# An acidic and hydrophobic helical face against the E11 protein

The most distinctive feature of this site is a phenylalanine exposed on the surface of the target, the E11 protein, with lysines and tyrosines close by. The binder is a minibinder of 88 residues that lays two of its helices across this patch. Both the structures and the binding outcomes described here come from a structure prediction model; none has been measured.

Target sequence: MAQDYYANKYGIQLEEFLIWGSEWDLKFWKYNFTTGQGFALTNALKYTVRAGKKPDEPYEKDMGKYNDYIDMAVKMGFERSEAEDWVALQKSIFEEFKGKKAEIEELEKRKEMKENDEIRRL

Starting binder sequence: SEERKRRIAYEAVRLLRELARETGNDIYEDAADLVDDVAEAPSSPSARLIFRMVAGVLSMHVRRGYLNRRNERIAEEIVALLQELLAS

The two are predicted to dock like this:
């Protein structure tokens, strides 16, 4: 769902980050989250990303929902500061995510530079 | 096919929104939003993780008896759709 209040500073939607940039599957298994903890933390992320940005939705209401999902993760066994730190980390990564297209172009530039460097060494 | 998977994912979204409406429980609307966010790329690792998370929460709510009989059947249908996505 493409909405302005889910866009990062580059105009990238949170949904694109969830699909291409979040690495939820890698980090999820590394931290051994249950499905309930994962659900809670993902929704906490969504609410903290949009808080204060959705028209006619008070910041405090969205942060209330964020806290409700943090509380849910804690009830399911997550330590509170770790849950909050995890969500803050994902939010900061999202804010710097330049999108799938930009990531592909960066990888192609690095490949070209490496190939040119190898040619010069011959 | 990926088009068939997208249709299944959007059907799960539709049923989640119906469940939210019937129960008045915002958790099911938030679940619908998550599935909707990834429904266009249902084979991606992140989409598959979200499908597992939503199916897990619904299965838990069914086991704990949070839903009346009609809404339990809706939740079980959603779980079946998400499991079909995960099996493919």
């Amino acid at each position: 769902m493409a909405q302005d209040y889910y866009a990062n500073k580059y105009g990238i939607q949170l949904e694109e980050f969830l699909i291409w940039g979040s690495e939820w599957d890698l980090k999820f298994w590394k931290y051994n989250f249950t499905t309930g903890q994962g659900f809670a933390l993902t929704n906490a992320l969504k609410y903290t990303v949009r808080a204060g940005k959705k028209p006619d939705e008070p910041y405090e209401k969205d942060m209330g929902k964020y806290n409700d999902y943090i509380d849910m993760a804690v009830k399911m066994g997550f330590e509170r500061s770790e849950a909050e730190d995890w969500v803050a980390l994902q939010k900061s990564i999202f804010e710097e995510f330049k999108g799938k297209k930009a990531e592909i172009e960066e990888l192609e530039k690095r490949k070209e530079m490496k190939e040119n460097d190898e040619i010069r060494r011959l | 096919s990926e088009e068939r998977k997208r249709r299944i994912a959007y059907e799960a979204v539709r049923l989640l929104r119906e469940l939210a409406r019937e129960t008045g429980n915002d958790i099911y609307e938030d679940a619908a939003d998550l599935v909707d966010d990834v429904a266009e790329a249902p084979s991606s690792p992140s989409a598959r993780l979200i499908f597992r998370m939503v199916a897990g929460v619904l299965s838990m709510h069914v086991r704990r008896g949070y839903l009346n009989r009609r809404n339990e059947r809706i939740a079980e249908e959603i779980v079946a759709l998400l499991q079909e996505l995960l099996a493919s």

The phenylalanine is target F39. In the starting model, binder residues I27, A31 and L34 on helix 2 and M53, V54 and V57 on helix 3 all lie against it. Beside this greasy centre, binder D30 forms a salt bridge with target K65 and hydrogen bonds with target Y47 and Y69. At the other end of the interface, binder V38 and A41 cover target I19, and binder S46 hydrogen-bonds to the backbone of target L18. Each step below edits the reference, meaning the best design so far.

## Step 1: D30->N/M53->Y/M60->F

This edit of three binder residues comes out far behind the reference in the prediction, and the reference stays. The model finds no dependable placement for the edited binder, so no new contacts can be read. In the reference, D30 meets target K65, Y47 and Y69, M53 lies against target G38 and F39, and M60 only grazes target M76. Asparagine has no charge to offer K65, which may contribute, but the three changes cannot be separated.

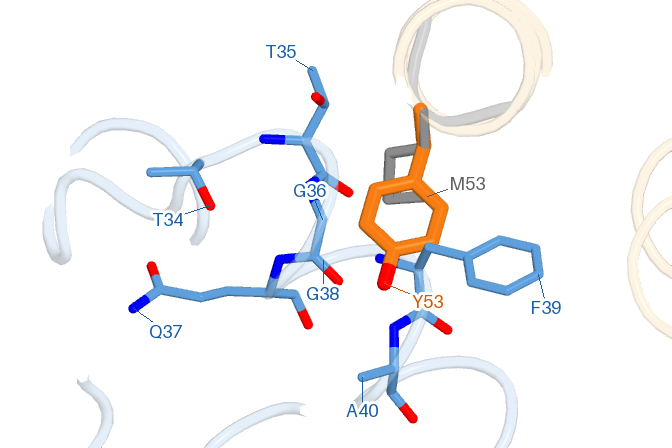
Close-up of M53->Y, with the old side chain in gray, the new one in orange and target residues including T35, G38 and F39 in blue, the variant being laid onto the earlier design's pose. Dashes in these pictures mark polar contacts in a single prediction; a bond that most other predictions lack is treated as absent in the text.

## Step 2: A31->D/A41->F/V54->A

By the model, this triple edit is far less likely to bind, and it is set aside. Again the pose is too uncertain to interpret. In the reference, A31 and V54 both touch target F39, while A41, in the loop between the helices, touches target I19. A plausible reason is that aspartate places a charge against a hydrophobic ring, although the bulkier phenylalanine and the trimmed valine could matter as much.

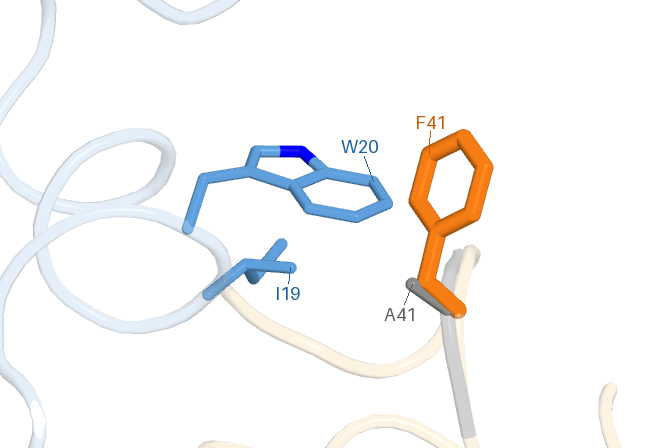
Close-up of A41->F near target I19 and W20, with the variant laid onto the earlier design's pose.

## Step 3: R52->T

This single edit is predicted to be harmful, by a plain margin, and the reference is kept. R52, on binder helix 3, makes only marginal contact with target W29 and T35. With threonine there, the whole pose shifts, and T52 skims a different set of target residues: N32, W86, L89, Q90 and I93. Binder L34 loses target N43, L49 loses target F28 and V54 loses target F39. The contacts show what is lost, but not why so peripheral a residue would move the binder.

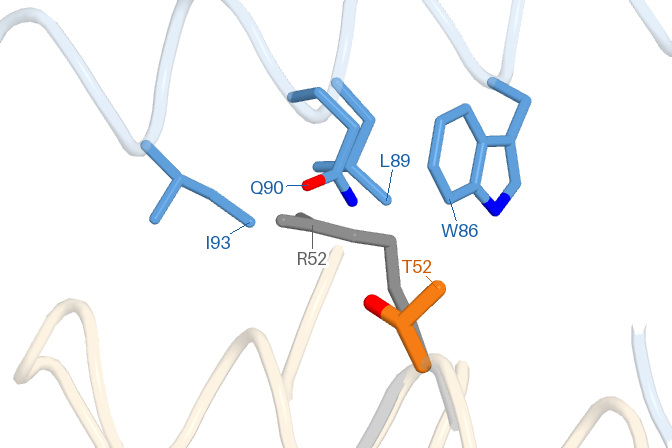
Close-up of R52->T near target W86, L89, Q90 and I93, with the old binder laid onto the new pose.

## Step 4: D37->A/R52->N/M60->D

The prediction puts this combination ahead, and it becomes the new reference. D37, on binder helix 2, sits close to target E15, a residue of like charge, while also forming a salt bridge with target K46. A37 keeps contact with E15 and adds target M1. K46 is now paired with binder D30 and D33, and binder D36 hydrogen-bonds to the backbone of M1. L49 loses target F28, N52 still only grazes T35, and D60 has no lasting contact. Relief of the repulsion at E15 is a reasonable inference, but the gain belongs to the three edits together.

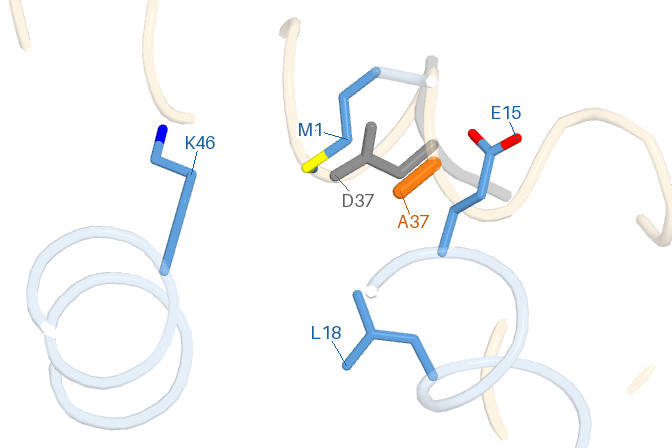
Close-up of D37->A, with target M1, E15, L18 and K46.

## Step 5: I27->Y/A37->Y/V57->M

Here the edited binder falls far behind in the prediction, and the reference is unchanged. I27 and V57 both lie against target F39, and A37 fits beside target M1 and E15. No trustworthy pose emerges once all three are replaced. Two tyrosines and a methionine are all larger than the residues they replace, so crowding is a possible cause; which position suffers most cannot be told.

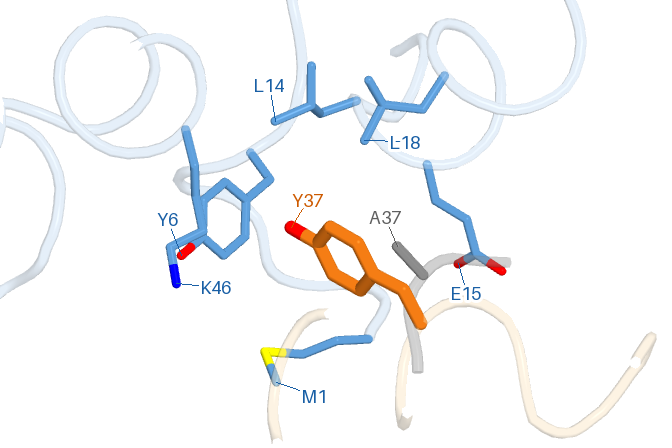
Close-up of A37->Y, with target residues including M1, Y6, E15 and K46.

## Step 6: D26->N/S46->K/M53->R

The model rates this edit far less likely to bind, so it is not carried forward. The binder takes up a different pose. N26 loses the salt bridge that D26 makes with target K65. K46 of the binder gives up the hydrogen bond to the L18 backbone and lies against target W20 and W24 instead. R53 forms a salt bridge with target D25 and touches F28 and W29, whereas M53 had covered G38 and F39. Arginine's charge probably suits the hydrophobic surface of F39 less well than methionine does, though the three effects are entangled.

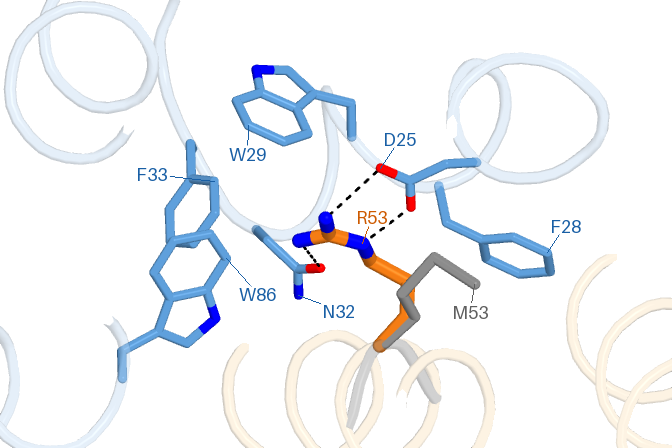
Close-up of M53->R near target D25, F28 and W29, with the old binder laid onto the new pose.

## Step 7: D33->W/A37->R/S46->M

This edit is predicted to be strongly harmful, and the reference stands. Yet it makes several new contacts. R37 pairs with target E15 and hydrogen-bonds to the backbone of M1, and M46 touches target L18, I19 and S22. Against that, W33 cannot replace the salt bridge from D33 to target K46, and elsewhere L34 loses N43, D36 loses the M1 backbone and V38 loses I19. The lost charge at position 33 may weigh heavily, but the set does not isolate it. New local contacts are evidently no guarantee of a better prediction.

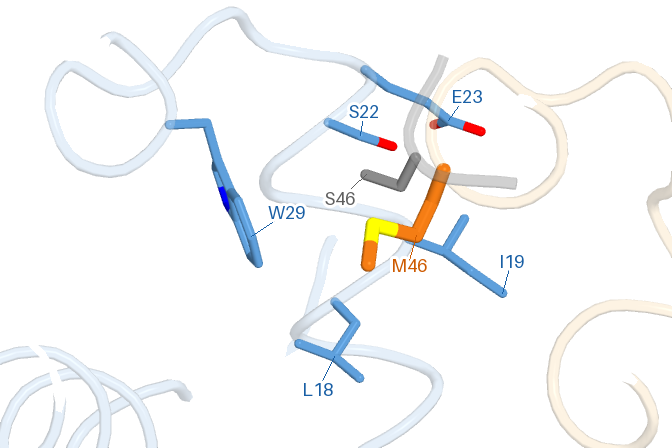
Close-up of S46->M, with target L18, I19, S22, E23 and W29.

## Step 8: D26->S/S44->D/P45->L

In the prediction this variant comes out far behind, and its edits are dropped. The model cannot place it reliably. D26 had paired with target K65, S44 had brushed target I19 and E23, and P45, at the start of binder helix 3, had rested against target E23 and L26. The edit removes a negative charge near a lysine and adds one near a glutamate, both of which look unfavourable, though the share due to leucine at 45 remains unknown.

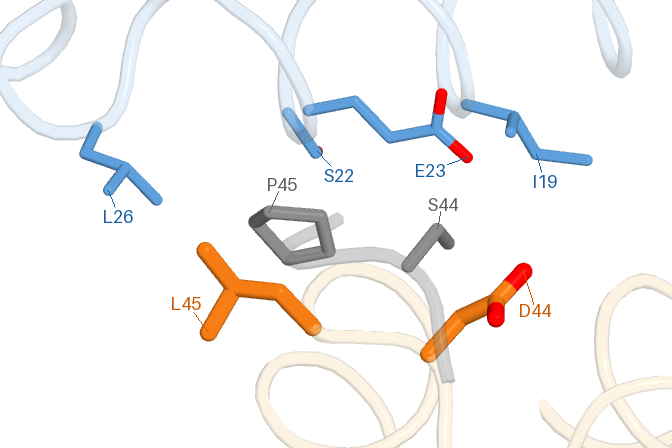
Close-up of P45->L and S44->D, with target I19, S22, E23 and L26.

## Step 9: A31->E/D36->E/S44->R

Binding is predicted to be far less likely with these three changes, so the reference remains. No settled interface is available for comparison. A31 had touched target F39, D36 had hydrogen-bonded to the backbone of target M1, and S44 had lightly met I19 and E23. The most suspect change is A31->E, which, like the aspartate of step 2, sets a charged side chain against F39. Both times, however, other edits came with it.

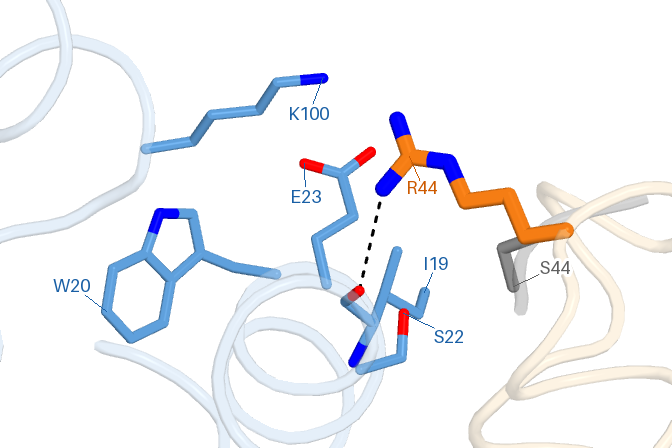
Close-up of S44->R, with target I19, W20, S22, E23 and K100.

## Step 10: P45->R

Made alone, this edit is predicted to be helpful, and R45 joins the reference. The contacts do not account for it: P45 had rested against target E23 and L26, whereas R45 holds no lasting contact with the target at all. Arginine's positive charge may suit a neighbourhood that includes the acidic E23, but no salt bridge appears in the model, so this is only a possibility.

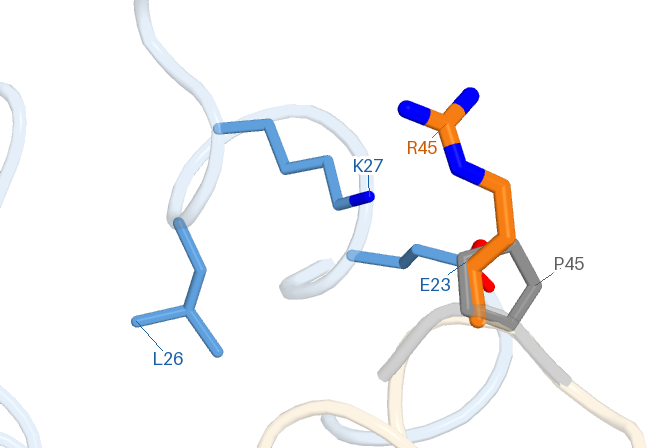
Close-up of P45->R, with target E23, L26 and K27.

## Step 11: D26->F/V38->F/R45->S

The outcome is a large predicted loss, and the reference is retained. F26 lies against target K65, D68 and Y69, and neighbouring I27 gains Y69 and M72. F38 still meets target I19, and S45 only skims E23. Meanwhile D30 gains N43 but loses its salt bridge with K65, L34 loses N43 and A41 loses I19. Phenylalanine can cover K65 but cannot neutralise its charge, which may be part of the cost; the separate contributions stay unresolved.

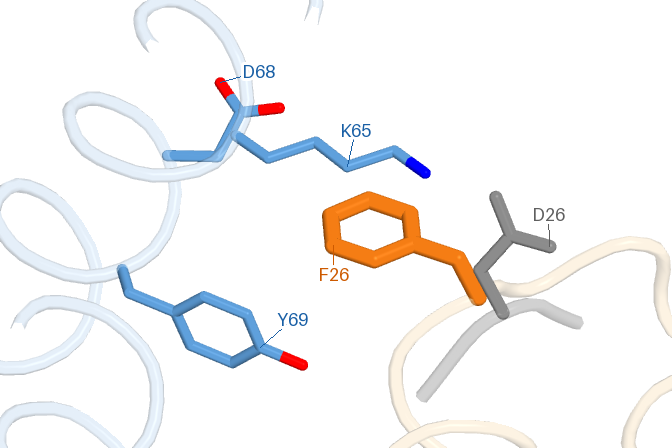
Close-up of D26->F, with target K65, D68 and Y69.

## Step 12: D30->Q/A37->L/V38->I

By the model's estimate this edit is far less likely to bind, and nothing from it is kept. In the reference, D30 pairs with both target K46 and K65 and hydrogen-bonds to Y47 and Y69, A37 sits by M1 and E15, and V38 covers I19. The edited binder has no well-defined pose. Glutamine is polar but uncharged, so it cannot form those salt bridges, a likely handicap that is nevertheless mixed with two added hydrophobic bulks.

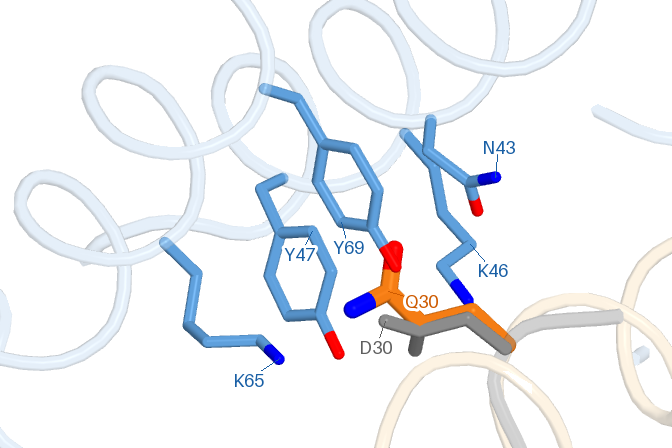
Close-up of D30->Q near target N43, K46, Y47, K65 and Y69, with the variant laid onto the earlier design's pose.

## Step 13: S46->G/M53->Y/Q83->D

This combination comes out ahead in the prediction and becomes the reference. G46 gives up the side-chain hydrogen bond to the L18 backbone and only brushes target L18, I19 and S22. Y53 keeps G38 and F39 and adds T35, while I50 gains contact with L18. Position 83, on helix 4, has no lasting target contact before or after. An aromatic ring suits the surface around F39, which may help, but the gain is shared. M53->Y also appeared in step 1, beside the loss of D30, so that result need not count against tyrosine.

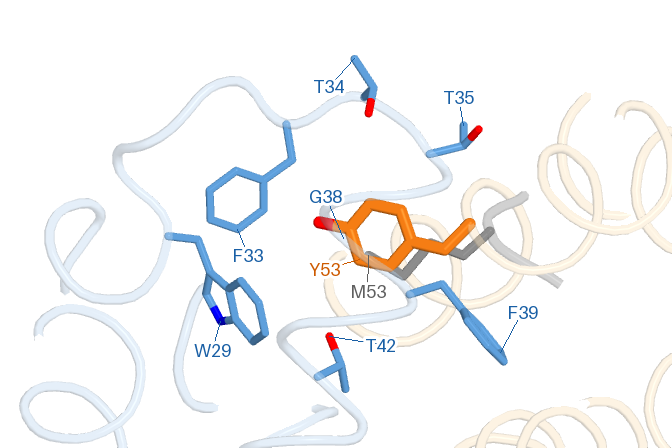
Close-up of M53->Y, with target residues including W29, T35, G38 and F39.

## Step 14: D30->H/S44->F/L49->F

The model places this variant far behind, leaving the reference as it was. D30 carries the paired salt bridges to target K46 and K65, S44 lightly touches I19, and L49 has no steady partner on the target. No reliable pose survives the edit. Histidine lacks aspartate's negative charge, a probable weakness opposite two lysines, although two new phenylalanines cloud the comparison.

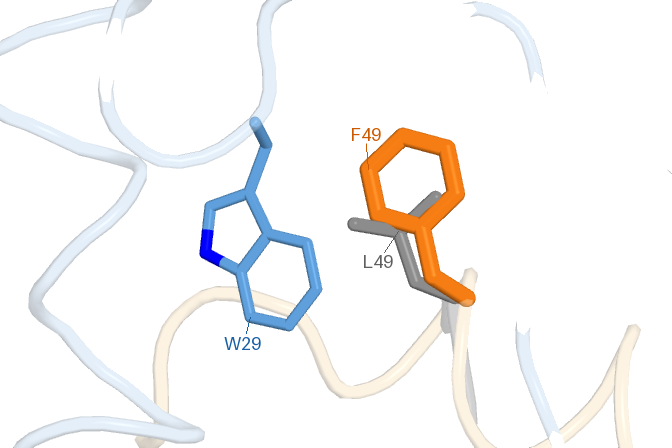
Close-up of L49->F near target W29, with the variant laid onto the earlier design's pose.

## Step 15: D30->Y

Changed on its own, D30->Y is predicted to be severely harmful, and D30 stays. With tyrosine, the model no longer gives a dependable arrangement, so the loss can be assigned to this position. Tyrosine is larger than aspartate and carries no negative charge for target K46 and K65; either difference, or both, could explain the result.

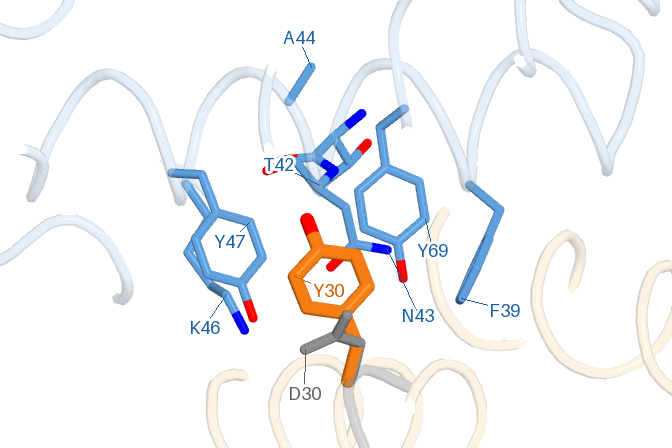
Close-up of D30->Y near target residues including K46, Y47 and Y69, with the variant laid onto the earlier design's pose.

## Step 16: V38->M

This edit is predicted to be harmless but no improvement, so V38 remains in the reference. M38 keeps target I19 and reaches E15 and L18 as well. Elsewhere R45 gains S22 and Y53 gains W29, while I50 loses L18. Both side chains are hydrophobic, which probably explains why the exchange is tolerated.

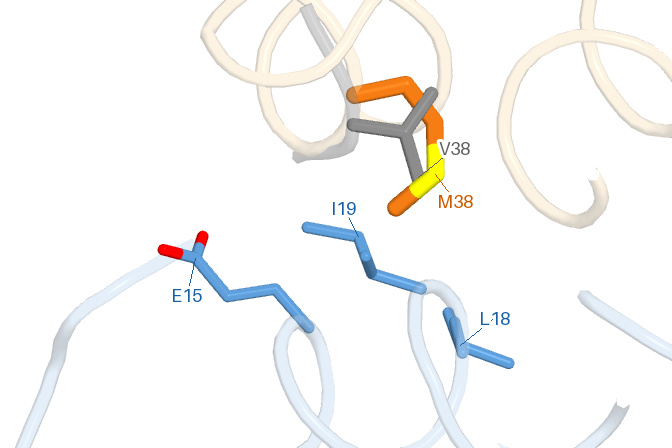
Close-up of V38->M, with target E15, L18 and I19.

## Step 17: L34->V

Small as it looks, this edit falls far behind in the prediction, and the leucine is kept. L34 touches target F39, T42 and N43; V34 retains only T42. Valine is hydrophobic too, but shorter, so the likely cause is lost reach rather than lost greasiness.

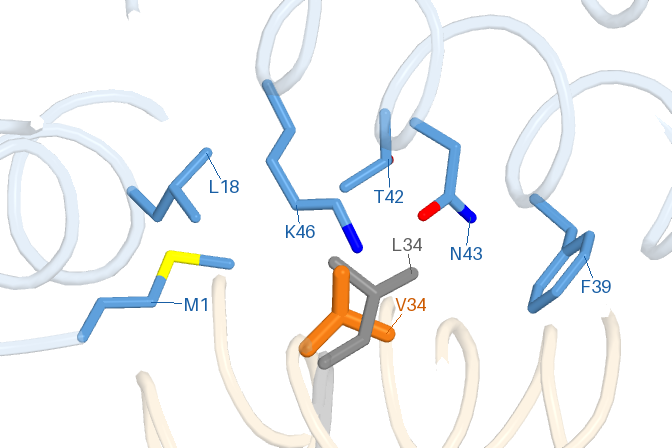
Close-up of L34->V, with target residues including F39, T42, N43 and K46.

## Step 18: D26->S/D30->E/A37->V

The edited binder is far less likely to bind, by the model, and the reference does not change. D26 now only grazes target K65 and A37 only grazes E15, L18 and I19, while D30 holds its full set of partners. No firm pose is found. Glutamate keeps the charge of D30 but is longer, so charge alone may not be enough there; the accompanying edits prevent a firm conclusion.

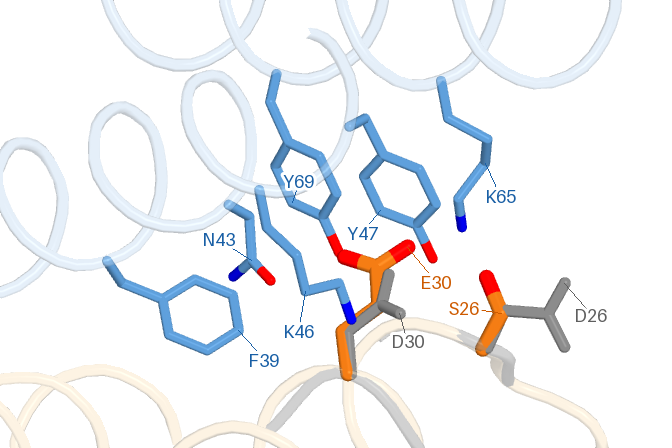
Close-up of D30->E and D26->S near target K46, Y47, K65 and Y69, with the variant laid onto the earlier design's pose.

## The best design

The best design overall is the reference set at step 13. It differs from the start by D37->A, P45->R, S46->G, R52->N, M53->Y, M60->D and Q83->D, and is predicted to be far more likely to bind than the starting binder.

Final binder sequence: SEERKRRIAYEAVRLLRELARETGNDIYEDAADLVDAVAEAPSSRGARLIFNYVAGVLSDHVRRGYLNRRNERIAEEIVALLDELLAS

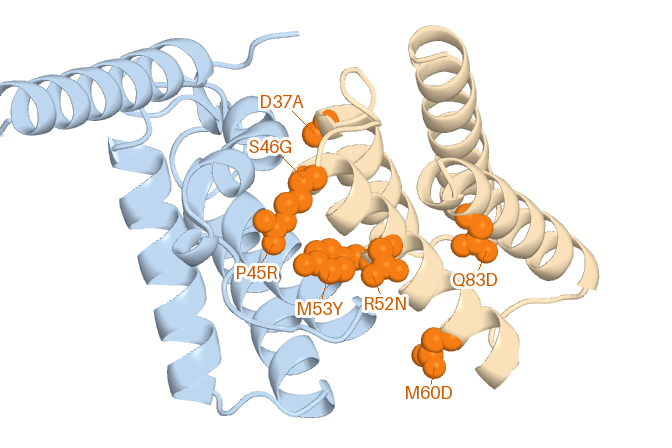
The whole final complex, with the target in pale blue, the binder in pale orange and the side chains that differ from the start shown as orange spheres.

## What this target wants from a binder

The predictions favor a hydrophobic surface around target F39, built from I27, A31, L34, V54 and V57 with an aromatic Y53. L34 has the clearest evidence, since shortening it alone is predicted to be very costly. Charged residues at 31 and 53 appear only in combinations that fall far behind, so they are best avoided, with some doubt.

Beside that surface, the predictions favor aspartate at position 30, facing target K46, K65, Y47 and Y69. Tyrosine fails there alone; asparagine, glutamine, histidine and glutamate fail only in company. D33 offers a second negative charge to K46, and its one replacement, tryptophan, also comes in a losing set.

Near target E15, a small, uncharged residue at 37 looks preferable to aspartate, though alanine arrived with other edits, as did every larger replacement that fell behind. Over target I19, position 38 wants a hydrophobic side chain, and valine and methionine are predicted to serve equally well. At the edge, arginine at 45 is favored on its own evidence, without a contact to explain it. Glycine at 46 and asparagine at 52 belong to winning sets and lack individual proof, while threonine at 52 is predicted to be harmful by itself. The broader lesson is to protect the hydrophobic centre and its acidic neighbour first, and not to take extra contacts at the rim as a sign of better predicted binding.